Designing a minibinder against a DUF6036 domain

The surface this binder covers is a patch of greasy side chains from the target's helices and strands, bordered by loops and charged residues. The target is a DUF6036 domain-containing protein from Bacteria candidate phyla, and the binder is a 63-residue minibinder that lays two helices against it. All the structures and binding outcomes here are computed predictions, and none comes from an assay.

The target sequence is MPQKDSKDLLMEVVGILSDLRIPYLITGGMAVLVWGRPRFTADIDVVVEMKFSDIDKLIYALKDLSTAGYIDKDMMVDALNNFSEFNFIDGNTGIKVDFWVLNEDEFDVSRLKRRVKKKVFNKQVYFSSPEDLILSKLTWFMKSQSSRHIEDIESIFKISGENLDLKYLEEWARKMGSWDLLNRYL

The starting binder is DNKVEQQMYELMLDIVRDLKEEAKKKNDKNDNESNKKRIKALDKMEEFLEKFLEELEKEEDEQ

The binder's first helix runs from the target's Thr93 and Phe40, across Leu10, Met30 and Leu33, to Phe121. Its second helix meets the target's Pro38 and Ile159. Each variant carries mutations in the binder and is compared with the current lead, initially this starting design.

Does histidine in place of Tyr9, with arginine in place of Ala41, sacrifice binding strength? Yes, predicted strength falls, and the variant is dropped. Tyr9 packs on the target's Phe40 and Ala41 on its Ile159, but the variant has no reliable pose, so the contacts cannot say which mutation is responsible.

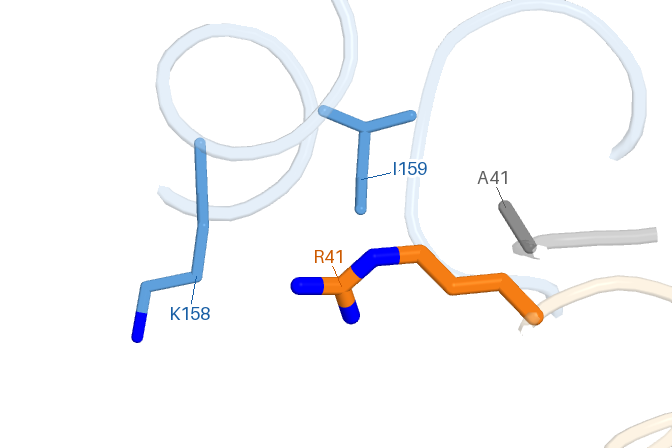
Arginine in place of Ala41 near the target's Lys158 and Ile159, with the old side chain gray, the new one orange and target residues blue. Each close-up shows one of several predicted models, with close polar atoms joined by dashes; the text follows the consensus of the predictions, so the two can differ.

Is binding tighter or looser with asparagine in place of Gln7? Tighter, by prediction, and this becomes the current lead. Glutamine only rests on the target's Thr93. Asparagine also packs on the target's Ser6 and Ile95 and makes hydrogen bonds involving the backbone at Ser6 and Thr93, so the shorter amide seems to fit this polar edge well.

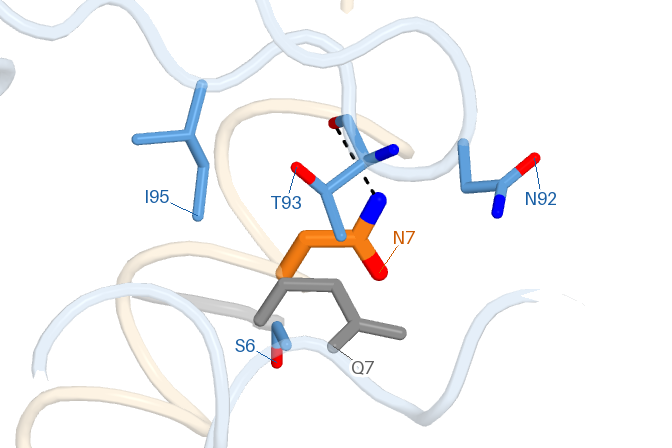
Asparagine in place of Gln7, with the target's Ser6, Thr93 and Ile95.

Is a variant with isoleucine in place of Val4 worth synthesizing for tighter binding? Probably not, since predicted binding is unchanged, and valine stays. Both side chains lie against the target's Gly94, and the extra carbon finds no new partner.

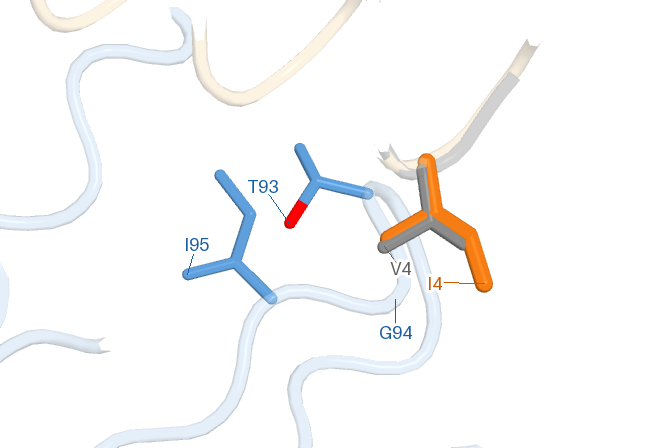
Isoleucine in place of Val4, beside the target's Gly94.

Does the grip weaken or strengthen with isoleucine in place of Val4, serine in place of Asp18 and aspartate in place of Arg38? The modelled grip weakens, so none is kept. Ser18 retains the hydrogen bond to the target's Phe121 backbone but leaves Val120. Arg38 bonds to the backbone of the target's Leu33, Val34 and Gly36, while aspartate has no lasting contact. That loss is a plausible cause, since a short acid cannot donate to backbone carbonyls, but it is not tested alone.

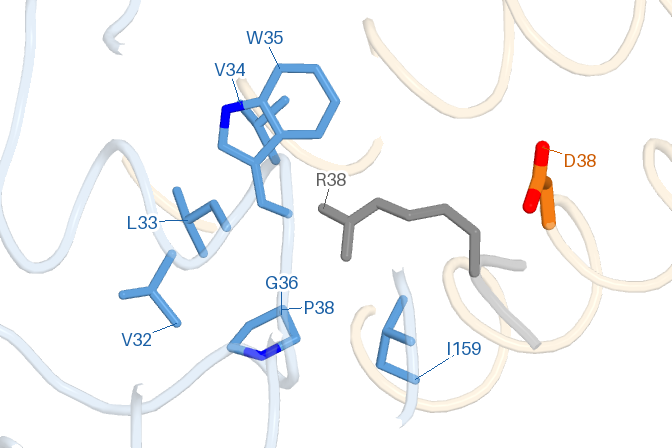
Aspartate in place of Arg38, near the target's Leu33, Val34 and Gly36.

Does lysine in place of Ser34 gain or lose affinity? It loses predicted affinity, and serine stays. On the binder's second helix, serine hydrogen bonds to the backbone of the target's Ile159, whereas lysine only grazes Glu162. A nearby opposite charge apparently does not make up for a well-placed hydroxyl.

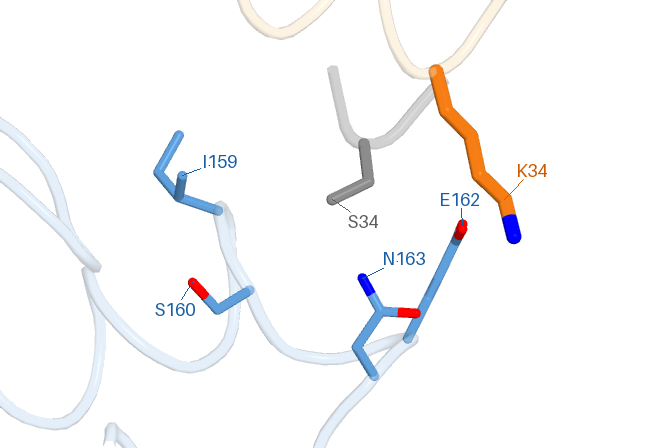
Lysine in place of Ser34, near the target's Ile159 and Glu162.

Does phenylalanine in place of Tyr9 sacrifice binding strength? No, predicted strength is preserved, though without a gain the current lead stands. Either ring packs on the target's Phe40, which suggests the tyrosine hydroxyl contributes little.

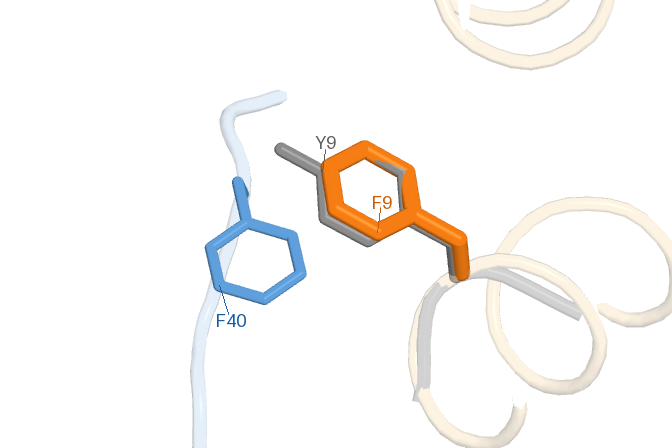
Phenylalanine in place of Tyr9, beside the target's Phe40.

Tighter or looser with glutamine in place of Asn7, arginine in place of Leu11 and glycine in place of Asp18? Far looser in the prediction, and the variant is discarded. It has no dependable pose. Leu11 normally touches the target's Ser6 and Met30, so arginine may force a charge into a greasy site, while glycine may loosen the helix beside the target's Phe121. Neither effect is isolated.

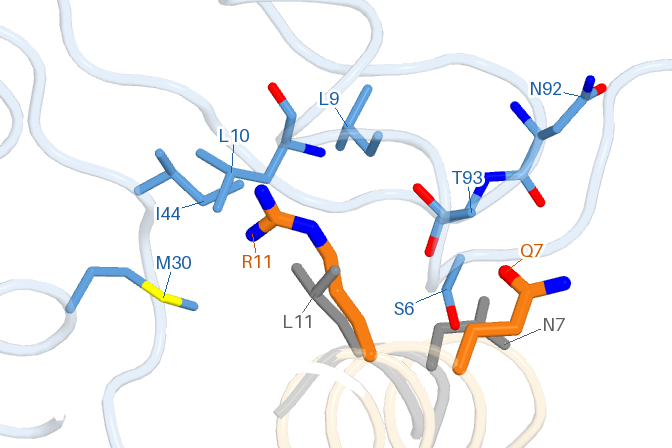
Arginine in place of Leu11 and glutamine in place of Asn7, laid onto the earlier pose near the target's Ser6, Met30 and Thr93.

Is a variant with glutamate in place of Leu19 and arginine in place of Glu22 worth making? No, it is predicted to bind far worse and is set aside. Leu19 covers the target's Leu33 and Val34, and Glu22 brushes its Lys119. An acid against hydrocarbon and a positive charge beside lysine could both hurt, but no trustworthy pose emerges to confirm either.

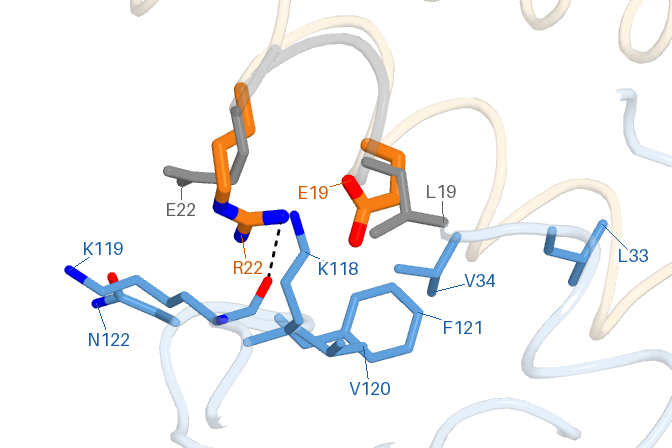
Glutamate in place of Leu19 and arginine in place of Glu22, near the target's Leu33, Val34 and Lys119.

Does leucine in place of Met8 weaken or strengthen the grip? It weakens the computed grip, so methionine remains. Met8 lies along the target's Phe40, Thr41, Ala42 and Ile95, while leucine reaches only Ala42 and Ile95. A long, flexible chain probably follows this loop better than a branched one.

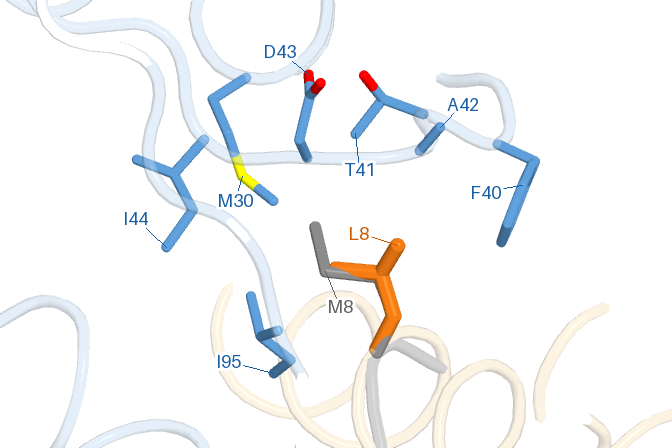
Leucine in place of Met8, with the target's Phe40, Thr41, Ala42 and Ile95.

Is affinity gained or lost with methionine in place of Asn7, isoleucine in place of Met8 and leucine in place of Ile15? Predicted affinity drops sharply, and nothing is carried forward. Met7 lacks the hydrogen bond to the target's Thr93. Ile8 meets the target's Met30 but abandons Phe40 through Ala42, and Leu15 shifts from the target's Leu10 and Met30 to Leu33 and Val120. The blame cannot be divided, though branching at position 8 again accompanies a loss.

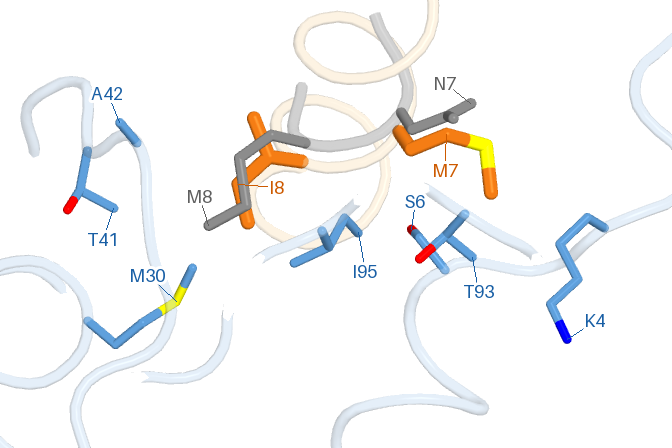
Isoleucine in place of Met8 and methionine in place of Asn7, near the target's Ser6, Met30, Thr93 and Ile95.

Does methionine in place of Leu19, with phenylalanine in place of Leu42, sacrifice strength? No, modelled strength holds level, and the current lead stays. Met19 covers the target's Leu33 and Val34 as leucine does. Phe42 turns a glancing contact with the target's Pro38 into real packing, without a net benefit.

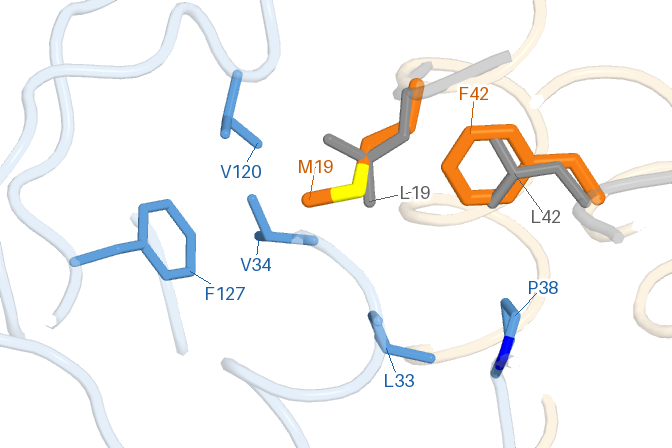
Methionine in place of Leu19 and phenylalanine in place of Leu42, near the target's Leu33, Val34 and Pro38.

Tighter or looser with tyrosine in place of Ile15 and proline in place of Glu22? Predicted binding is much looser, and both are dropped. Ile15 sits on the target's Leu10 and Met30, where tyrosine may be too bulky, and proline could disrupt the binder's helix near the target's Lys119. Without a credible pose, both explanations remain guesses.

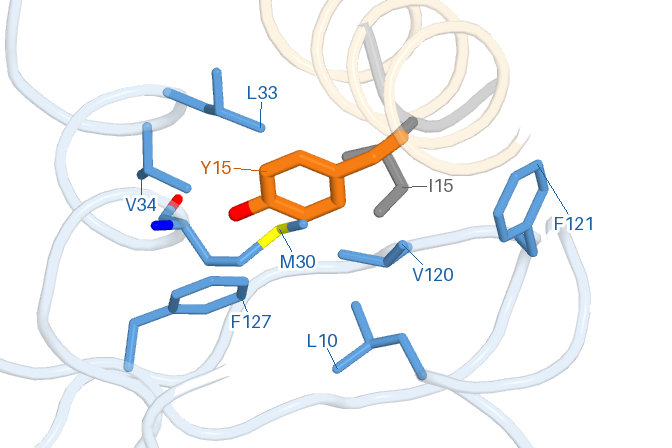
Tyrosine in place of Ile15, laid onto the earlier pose near the target's Leu10, Met30 and Leu33.

Is a variant with glutamine in place of Asn7, glutamine in place of Ala41 and lysine in place of Met45 worth synthesizing? Likely yes: it is predicted to bind more tightly and becomes the current lead. Gln41 replaces a faint touch with a hydrogen bond to the target's Ile159 backbone. Lys45 keeps methionine's packing on the target's Pro38 and adds bonds to the backbone of Leu33, Val34 and Gly36, where an amine suits the carbonyls at a helix end. Gln7 bonds to the target's Ser6 but no longer to Thr93. Since asparagine did better there earlier, the second-helix mutations probably supply the gain, though neither is isolated.

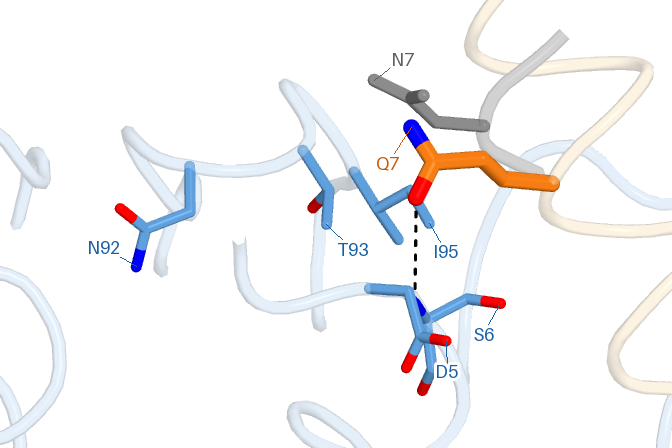
Glutamine in place of Asn7, with the target's Ser6 and Thr93.

Does the grip weaken or strengthen with arginine in place of Lys3 and serine in place of Asp18? The predicted grip strengthens, making this the current lead. Neither residue at position 3 holds a steady contact here. Ser18 keeps the hydrogen bond to the target's Phe121 backbone and adds packing on Val120. A small, neutral group may suit that greasy neighborhood, but serine also appeared in an earlier losing variant and cannot take sole credit.

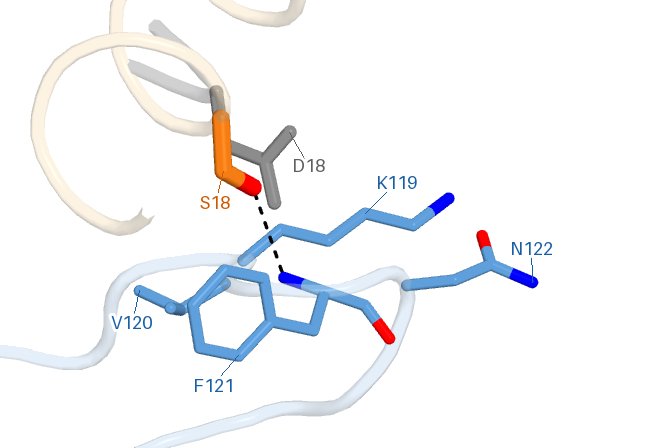
Serine in place of Asp18, beside the target's Val120 and Phe121.

Is affinity gained or lost with lysine in place of Glu5, leucine in place of Asp14 and valine in place of Phe52? It is gained in the prediction, and all three enter the current lead. Lys5 rests on the target's Phe40 as glutamate does, and position 52 stays off the interface. Leu14 keeps contact with the target's Phe121 and adds Lys7. Hydrocarbon should suit that ring better than an acid, although the mutations are only tested together.

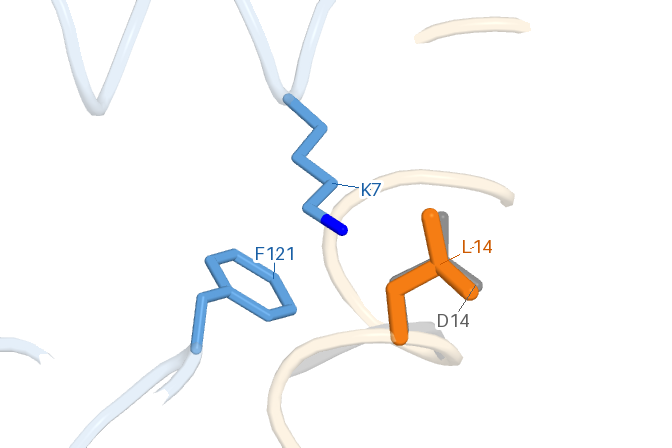
Leucine in place of Asp14, with the target's Lys7 and Phe121.

Is strength sacrificed with serine in place of Asp1, phenylalanine in place of Tyr9 and asparagine in place of Glu22? No, computed strength is about the same, so the current lead stands. Position 1 has no regular partner, and Phe9 keeps tyrosine's contact with the target's Phe40. Asn22 still packs on the target's Lys119 and adds a hydrogen bond to its backbone.

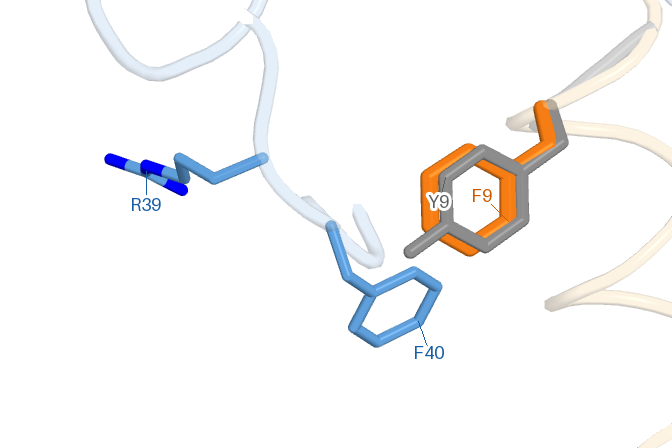
Phenylalanine in place of Tyr9, with the target's Arg39 and Phe40.

Tighter or looser with phenylalanine in place of Tyr9, asparagine in place of Glu22 and alanine in place of Glu33? Neither, by prediction, and none is adopted. Phe9 again meets the target's Phe40, and Asn22 bonds to its Lys119 backbone. The binder's position 33 has no stable contact before or after.

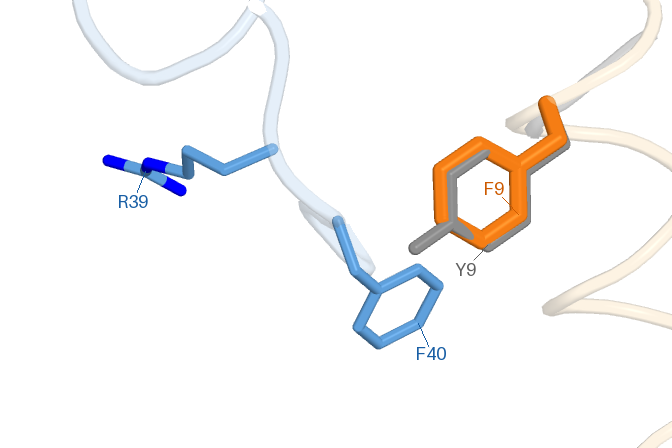
Phenylalanine in place of Tyr9, near the target's Arg39 and Phe40.

Is asparagine in place of Glu22 worth making by itself? Probably not, as predicted binding looks unchanged, and glutamate stays. Asparagine gains the bond to the target's Lys119 backbone, and the binder's Lys25 no longer crowds that like charge. However, the binder's Ser18 loses its packing on the target's Val120, so the effects may cancel.

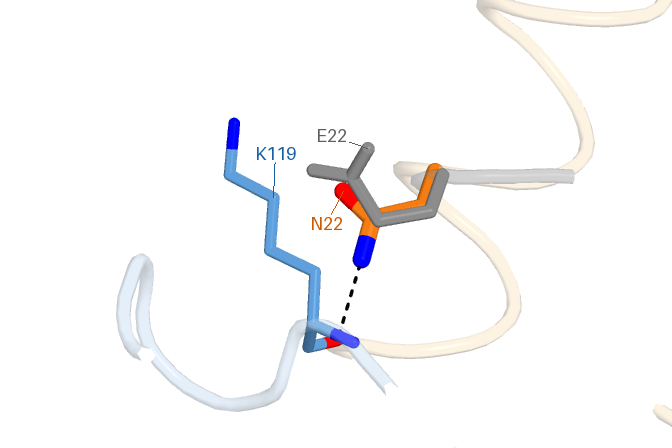
Asparagine in place of Glu22, beside the target's Lys119.

The best design overall has a confidently modelled interface and is predicted to bind far better than the start. Its new residues are Arg3, Lys5, Leu14, Ser18, Gln41, Lys45 and Val52, with position 7 back at glutamine.

Its sequence is DNRVKQQMYELMLLIVRSLKEEAKKKNDKNDNESNKKRIKQLDKKEEFLEKVLEELEKEEDEQ

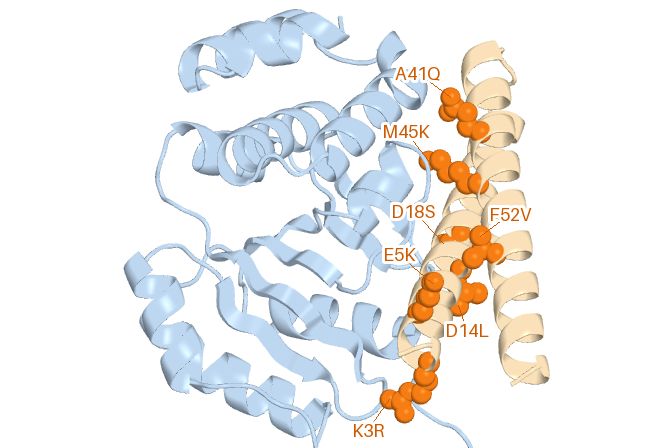
The final complex, with the target pale blue, the binder pale orange and side chains that differ from the start as orange spheres.

The predictions favor a greasy face on the binder's first helix: Leu11, Met12 and Ile15 over the target's Leu10, Met30 and Leu33, and flexible Met8 along its loop at Thr41 and Ala42. Binder position 9 takes either tyrosine or phenylalanine against the target's Phe40, and position 19 tolerates leucine or methionine. The best design also sets Leu14 and Ser18 against the target's Phe121.

Around that core, the predictions favor hydrogen bonds to exposed target backbone: an amide at binder position 7 near Ser6 and Thr93, glutamine at 41 for Ile159, and lysine at 45 for Leu33, Val34 and Gly36. The clearest things to avoid are leucine at binder position 8 and lysine at 34. On the weaker evidence of combined mutations, the predictions also disfavor charges at 11 and 19, a bulky ring at 15, an acid at 38, and glycine or proline within the first helix.